The binder covered a surface of the target, MltA-interacting MipA, built mostly from β-strands, where a broad patch of aromatic and aliphatic side chains was flanked by charged residues. It was a helical minibinder of 71 residues. Nothing here was tested in an assay: all structures and effects on binding were computed.

Target sequence: MSPLRHLAPMTLAAALFASPALAQDFGVTDSSGTAQAAPVTSTQSAGNVFTFTLRGGVSAAPKFLGSDEYEAGPDLGFSFKHLRLRGVPEIGGDDPWADSYGWDVHGSFRYLGKRDSSSDSALSSLDDIDPTYEVGLGVGYTAEQYEAFADIRRGFGGHEGYVGSVGIDYVVRPTDRWKLTLGPRFIWANDEFLDTYSGIDPDEATTDLPAYDPDGGLVSAGLQFGARYQINDLWGVEGAVTWDNLQGDAADSPIVDEGSNDQFRVRVGVTRVFNLRF

Starting binder sequence: ENIPAKLFRLFMKIYHAATIGPSDDHDHDSYHDAVKDAGDVGQEILDDAEEEGVELPEDSRELAELFVALR

A model of the two together, with the target as the first chain:
């Protein structure tokens, strides 16, 4: 029986809480669940245990898709590690620093904040874009030397389009405490997404931002480097640097002419393992 | 609502904030509000435990205290 089958019914709940870092193309976070990693039977009377890792830190990213201006902000992340429920098989292993090899199915979520044209002089003629929640699913595969994923999401809010992302990482562990990853990232989207973020309607157009009607397709191709260091059994540090180069109709938008095709993102933070008993 | 239910609600608020945090929300108002909401639930848990005389497990207490401090 594959670990994926044991994960499917209970993993939907755990997949909804699976790492947003995987869903958001950040490197070193693992999906959960192997049948071979089942922990030693607990004698604790506390009942249920939910183990996860939180990441907290800082990030910097372009102000909007295609911008060459950057803004710093907070970073918060989540990674599922272990679930023990009374009366059901356990999911995940009791070592939160060990990789869980094999296939997984996970939830994929992204929040896109408001694009506020009044706060950016380059976009002052453009309508605001309301915030969007992107909700979807993905699959991943973890092996000793590589990790891969493919996700698809639909937007609700400012855009109501579809976004897909694919990534592959080569994984090295120079010591027992270090995990490094490097690999490509590809993002595509349909017409609705690109019309929203890369398009310019005739009534928004100016001499510097002429009307533009993009078609869906590849939005970006890029590369992500990630690093994780284990300090002790509970604490770690991690970070990632992402370079995305806009492609196709996203790259051809007049919005990018006022900015850049090169989109960099960086995050650095500390991580802490939590065991919730309930 | 009992303490275990509030812990589940705390987790859901933390997960919501984590979904927002690494996004393209450049002004971060929605992120800050989500973290504050999590902190408010964390405070409810700590208050309930004190009122009922219940000893929270260490990690549950530390999680609630963390988000109270982040408000």

Each trial mutated the working design, meaning the best variant so far, and was compared with it.

## Trial 1: A17V and S23W

A17V with S23W was likely a major setback. In the binder, Ala17 of helix 1 had grazed target Leu76, and loop residue Ser23 had rested against target Tyr111. The variant could not be placed reliably. Both mutations added bulk, so crowding was a plausible cause.

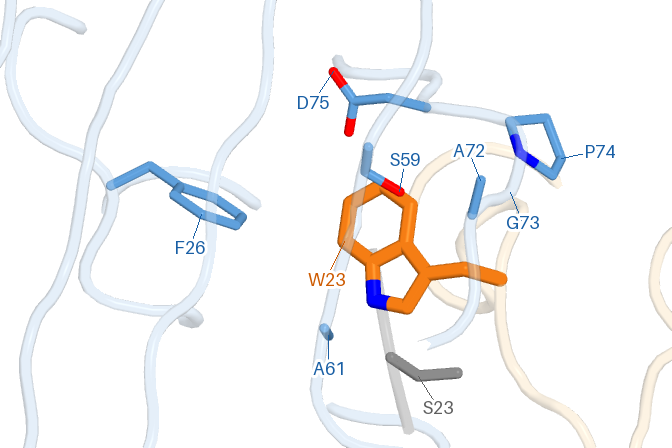
S23W overlaid on the earlier pose, with the old side chain gray, the new one orange, and target residues including Ser59, Pro74 and Asp75 blue. Throughout, dashed lines are the polar contacts of just the one model drawn; the text follows the consensus of the predictions, so the two can differ.

## Trial 2: I14E and L63Q

The takeaway for I14E with L63Q was that predicted binding deteriorated sharply. Binder Ile14 had met target Leu54, while Leu63 in helix 3 had nestled among target Phe52, Phe274 and Leu276. No dependable pose emerged, perhaps because polar groups shed water at a cost that this oily surface could not repay.

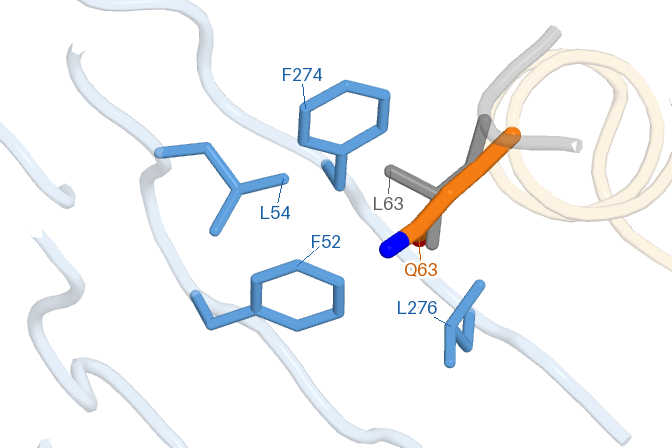
L63Q beside target Phe52, Leu54, Phe274 and Leu276.

## Trial 3: A18E and F67N

A18E and F67N were evaluated together, and the computed call was strongly unfavorable. Binder Ala18 had fitted against target Leu76 and Gly77, and Phe67 in helix 3 against target Leu54. The new arrangement was uncertain. Forcing a charge into a snug site or removing a hydrophobic ring could each have been responsible.

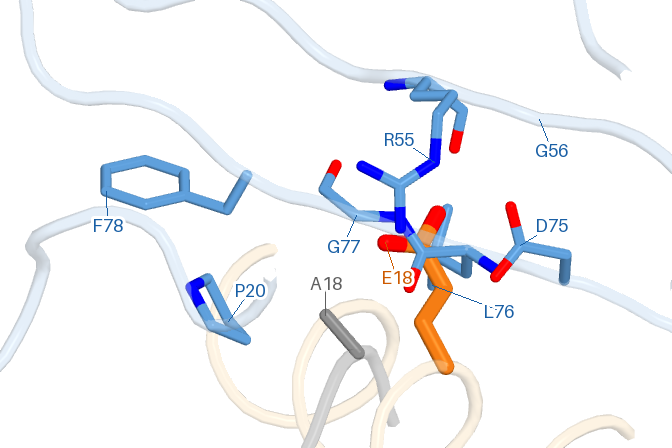
A18E overlaid on the earlier pose, near target Leu76, Gly77 and Phe78.

## Trial 4: D25T and D27P

D25T with D27P was likely a setback. In the binder's loop, Asp25 had leaned on target Tyr111 and Gly113, whereas Asp27 had lacked a consistent partner. The variant had no trustworthy pose to explain the result, though proline may have restricted the loop's shape.

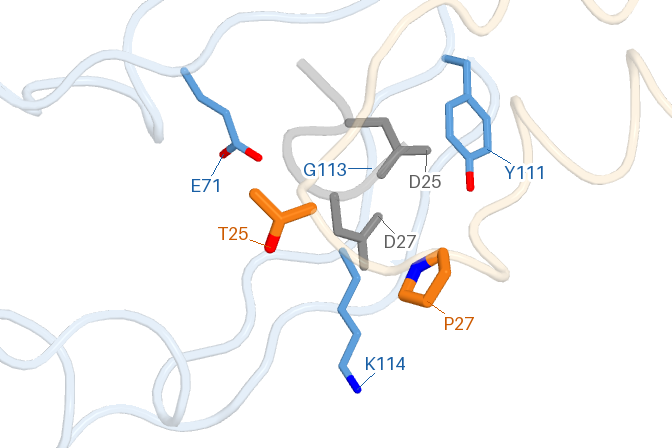
D25T and D27P overlaid on the earlier pose, near target Glu71, Tyr111, Gly113 and Lys114.

## Trial 5: F11M and F67V

For F11M with F67V, the takeaway was a steep decline in predicted binding. Binder Phe11 in helix 1 had sat among target Phe17, Phe50, Phe52 and Phe78, and binder Phe67 had covered target Leu54. With both rings gone, the placement became unreliable. Reduced hydrophobic coverage was a possible reason, but neither mutation could be blamed alone.

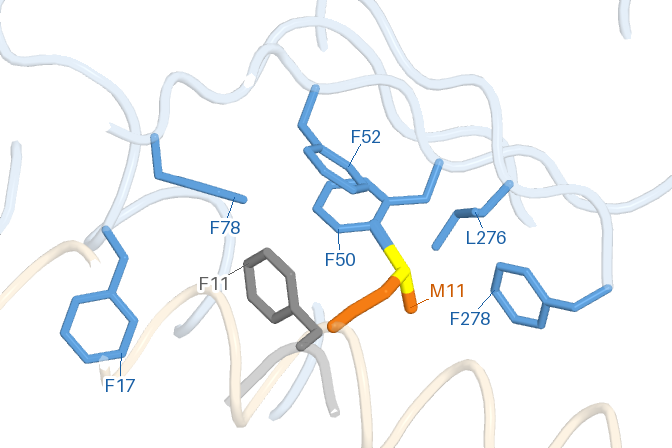
F11M among target Phe17, Phe50, Phe52 and Phe78.

## Trial 6: Y15M and S30A

The computed verdict on Y15M with S30A was strongly favorable. Binder Tyr15 in helix 1 had touched target Phe17, Pro20, Phe78 and Phe109 and hydrogen-bonded to the backbone of target Ala18. Methionine kept only Phe17 and Phe78. In helix 2, binder Ala30 gave up serine's hydrogen bond to target Tyr111 and merely brushed it, while binder Asp25 gained a bond to the backbone of target Gly113.

A flexible methionine may have let the helix settle more comfortably despite the lost contacts, although its share was not isolated. Both mutations entered the working design.

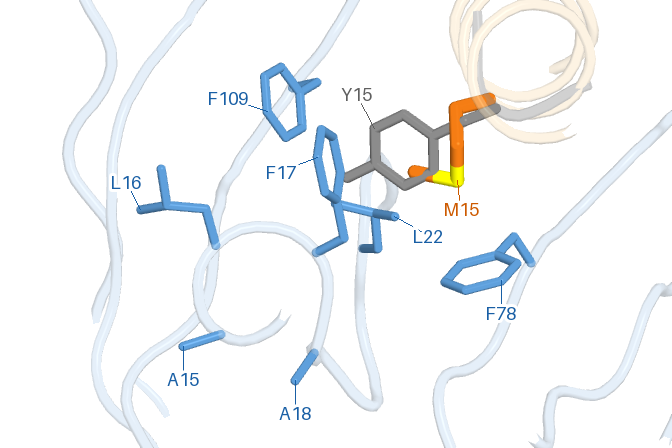
Y15M near target Phe17, Ala18, Phe78 and Phe109.

## Trial 7: D24G and F67W

D24G with F67W was predicted to be a step backward. Binder Asp24 had contacted target Ala61 and formed a salt bridge with target Arg265; glycine only skimmed that area. Binder Asp25 also lost its bond to target Gly113. Trp67 reached the same target residues as phenylalanine, Leu54 and Leu76, which pointed to the loop as the likelier problem.

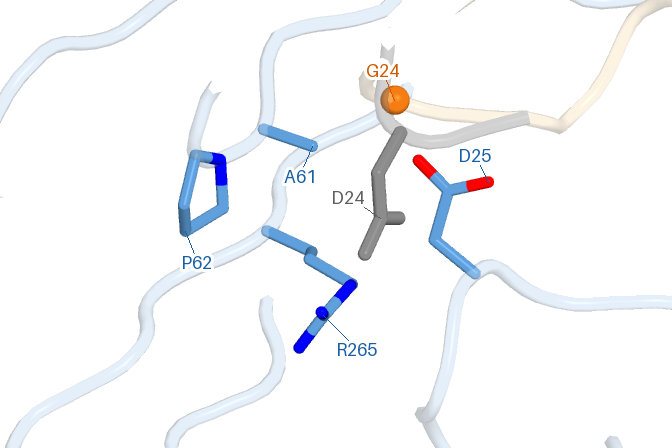
D24G near target Asp25, Ala61, Pro62 and Arg265.

## Trial 8: M15Y and L66Y

With M15Y and L66Y, modelled binding deteriorated greatly. Binder Met15 had lain against target Phe17 and Phe78, and Leu66 in helix 3 had scarcely reached target Leu54 and Phe274. No convincing pose remained. The result fitted a preference for methionine over tyrosine at position 15, though extra bulk at 66 could also have hurt.

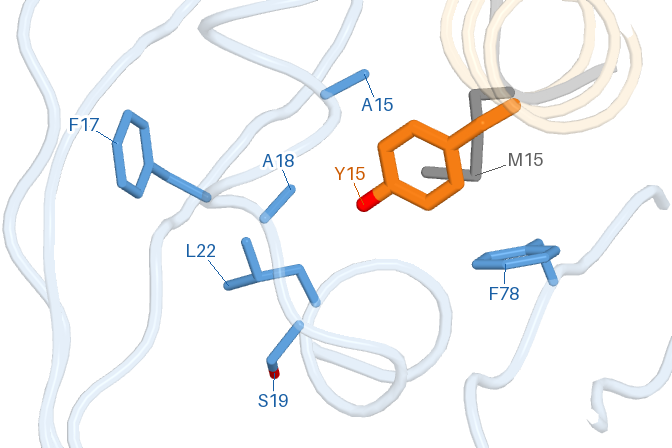
M15Y near target Phe17, Ala18 and Phe78.

## Trial 9: I20Y

I20Y was evaluated alone, and the prediction was unfavorable. At this helix 1 position, tyrosine kept isoleucine's contact with target Tyr111 and added packing and a hydrogen bond with target Tyr133. However, binder His16 lost its own packing and bond with Tyr133, and binder Ala18 parted from target Gly77. The new interaction apparently displaced more useful ones.

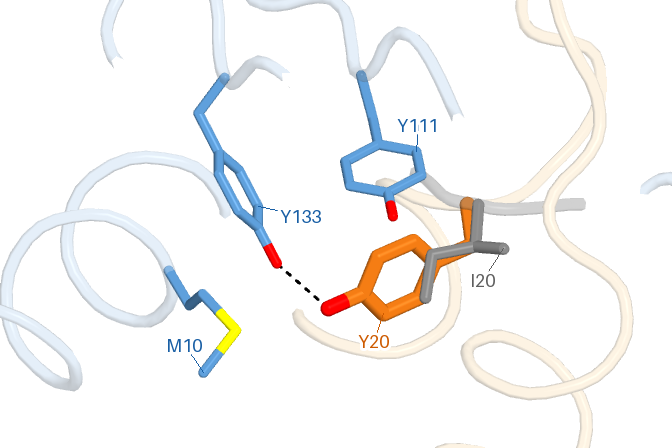
I20Y beside target Met10, Tyr111 and Tyr133.

## Trial 10: M15I and Y31W

M15I with Y31W was likely a setback. Binder Ile15 retained target Phe78 but lost Phe17. In helix 2, Trp31 retained target Pro74 but lost Leu76, and binder His28 no longer hydrogen-bonded to target Glu71. Both replacements were hydrophobic, suggesting that shape mattered as well as oiliness.

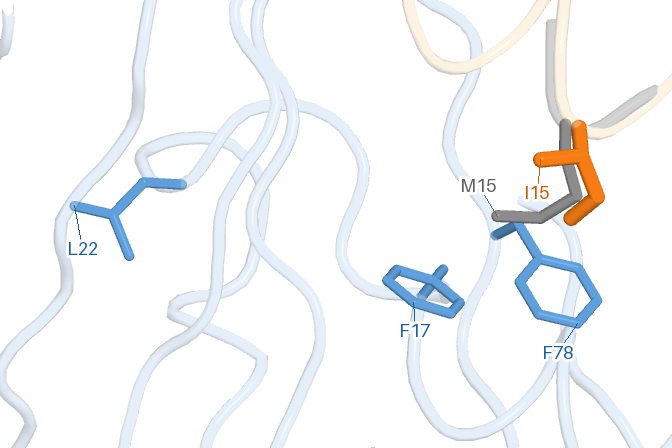
M15I near target Phe17, Leu22 and Phe78.

## Trial 11: P22G and Y31F

The takeaway for P22G with Y31F was that predicted binding improved. Binder Pro22, at the end of helix 1, had only grazed target Asp75 and Leu76. Glycine, which has the backbone NH that proline lacks, made a backbone-to-backbone hydrogen bond with Leu76. Binder Phe31 preserved tyrosine's contacts with target Pro74 and Leu76.

The pose shifted, and binder Ser23 and His26 gained bonds to the backbones of target Tyr111 and Ser59, respectively. Closer backbone pairing was a plausible explanation, but the mutations were not separated. Both were carried forward.

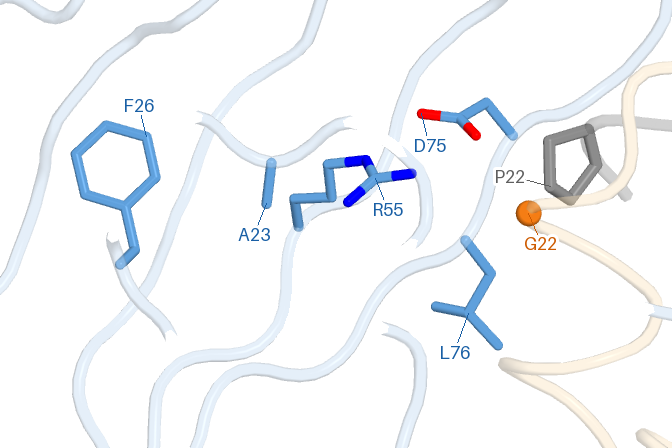
P22G near target Arg55, Asp75 and Leu76.

## Trial 12: G22L and D25N

The computed call on G22L with D25N was strongly unfavorable. Binder Leu22 made only glancing contacts, the pose moved, and binder positions 21 and 22 lost their backbone bonds with target Leu76. Binder Asn25 lost touch with target Leu112 but bonded to the backbones of target Gly113 and Lys114, while binder Asp24 traded target Ala61 and Arg265 for a salt bridge with Arg110. These gains seemingly could not replace the backbone pairing.

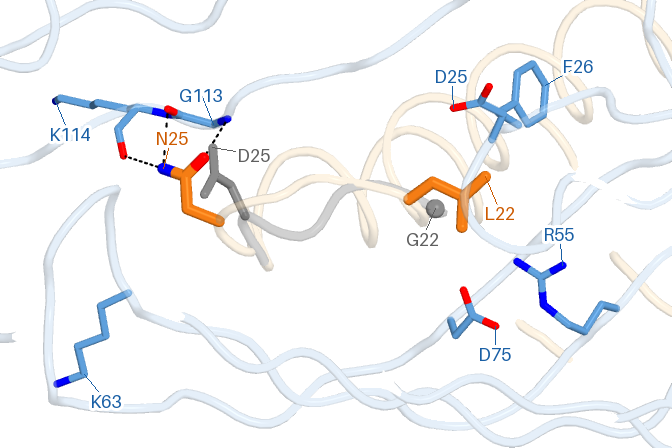
G22L and D25N with target Arg55, Asp75, Gly113 and Lys114.

## Trial 13: A30L

A30L was likely a wash. Leucine pressed against target Tyr111, which alanine had hardly reached, and binder Thr19 gained contact with target Phe109. Binder His26, however, lost its bond to the backbone of target Ser59. The changes may have cancelled out, and the working design kept Ala30.

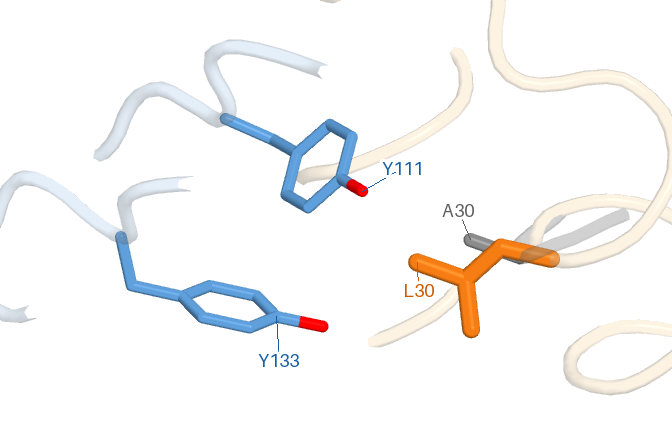
A30L beside target Tyr111 and Tyr133.

## Trial 14: F8I

With F8I, predicted binding held about steady. Binder Phe8 in helix 1 had touched target Met10, whereas isoleucine found no lasting partner and the pose shifted. That contact appeared to contribute little. Phe8 stayed.

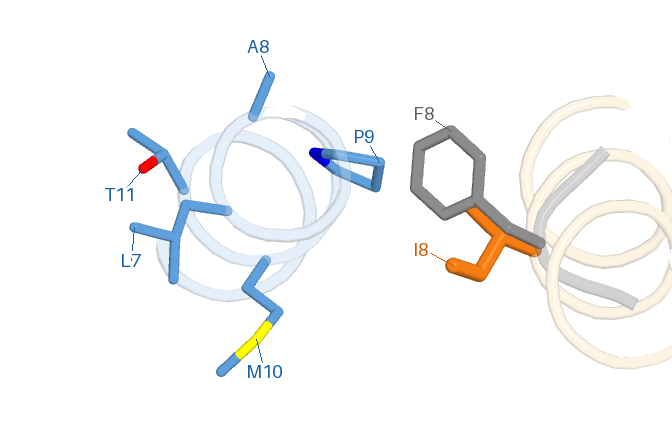
F8I near target Pro9, Met10 and Thr11.

## Trial 15: F11V

F11V was evaluated alone, and the computed call was favorable. Valine kept target Phe50 and Phe78 but let go of Phe52. The binder shifted, bringing its Ala18 against target Phe78, so a compact side chain may have seated the helix better. The ring was evidently dispensable, suggesting that trial 5 had suffered from F67V or from methionine's particular shape. F11V was kept.

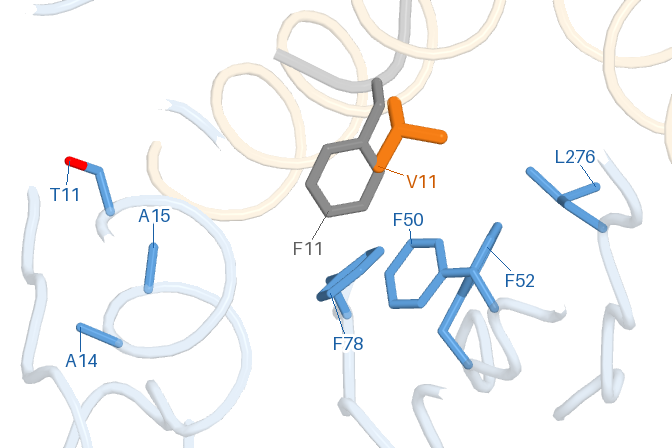
F11V among target Phe50, Phe52 and Phe78.

## What the predictions favored

The best design overall combined F11V, Y15M, P22G, S30A and Y31F. It had a confidently modelled interface and was predicted to bind far better than the start.

Final binder sequence: ENIPAKLFRLVMKIMHAATIGGSDDHDHDAFHDAVKDAGDVGQEILDDAEEEGVELPEDSRELAELFVALR

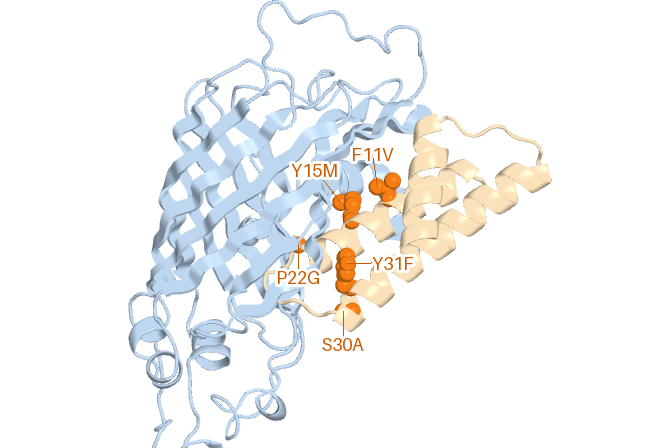
The whole final complex, with the target pale blue, the binder pale orange and side chains that differ from the start as orange spheres.

Along the binder's first helix, the predictions favored modestly sized hydrophobic side chains: Val11, Ile14, Met15 and Ala18 against target Phe50, Leu54, Leu76 and Phe78. Binder Phe31, Leu63 and Phe67 extended that nonpolar cover. Glycines at binder positions 21 and 22 paired with the backbone of target Leu76.

Around this core, the favored design placed polar partners: binder His16 with target Tyr133, binder Asp24 with target Arg265, and binder Asp25 with target Gly113. Binder Asp59 and Glu62 formed salt bridges with target Arg272, though neither was varied.

The predictions disfavored variants with polar replacements in the hydrophobic patch, bulky residues at binder positions 15, 20, 22 or 23, or loss of the loop's aspartates. Apart from position 20, those warnings came from paired mutations. Added contacts were not favored when they came at the expense of established hydrogen bonds.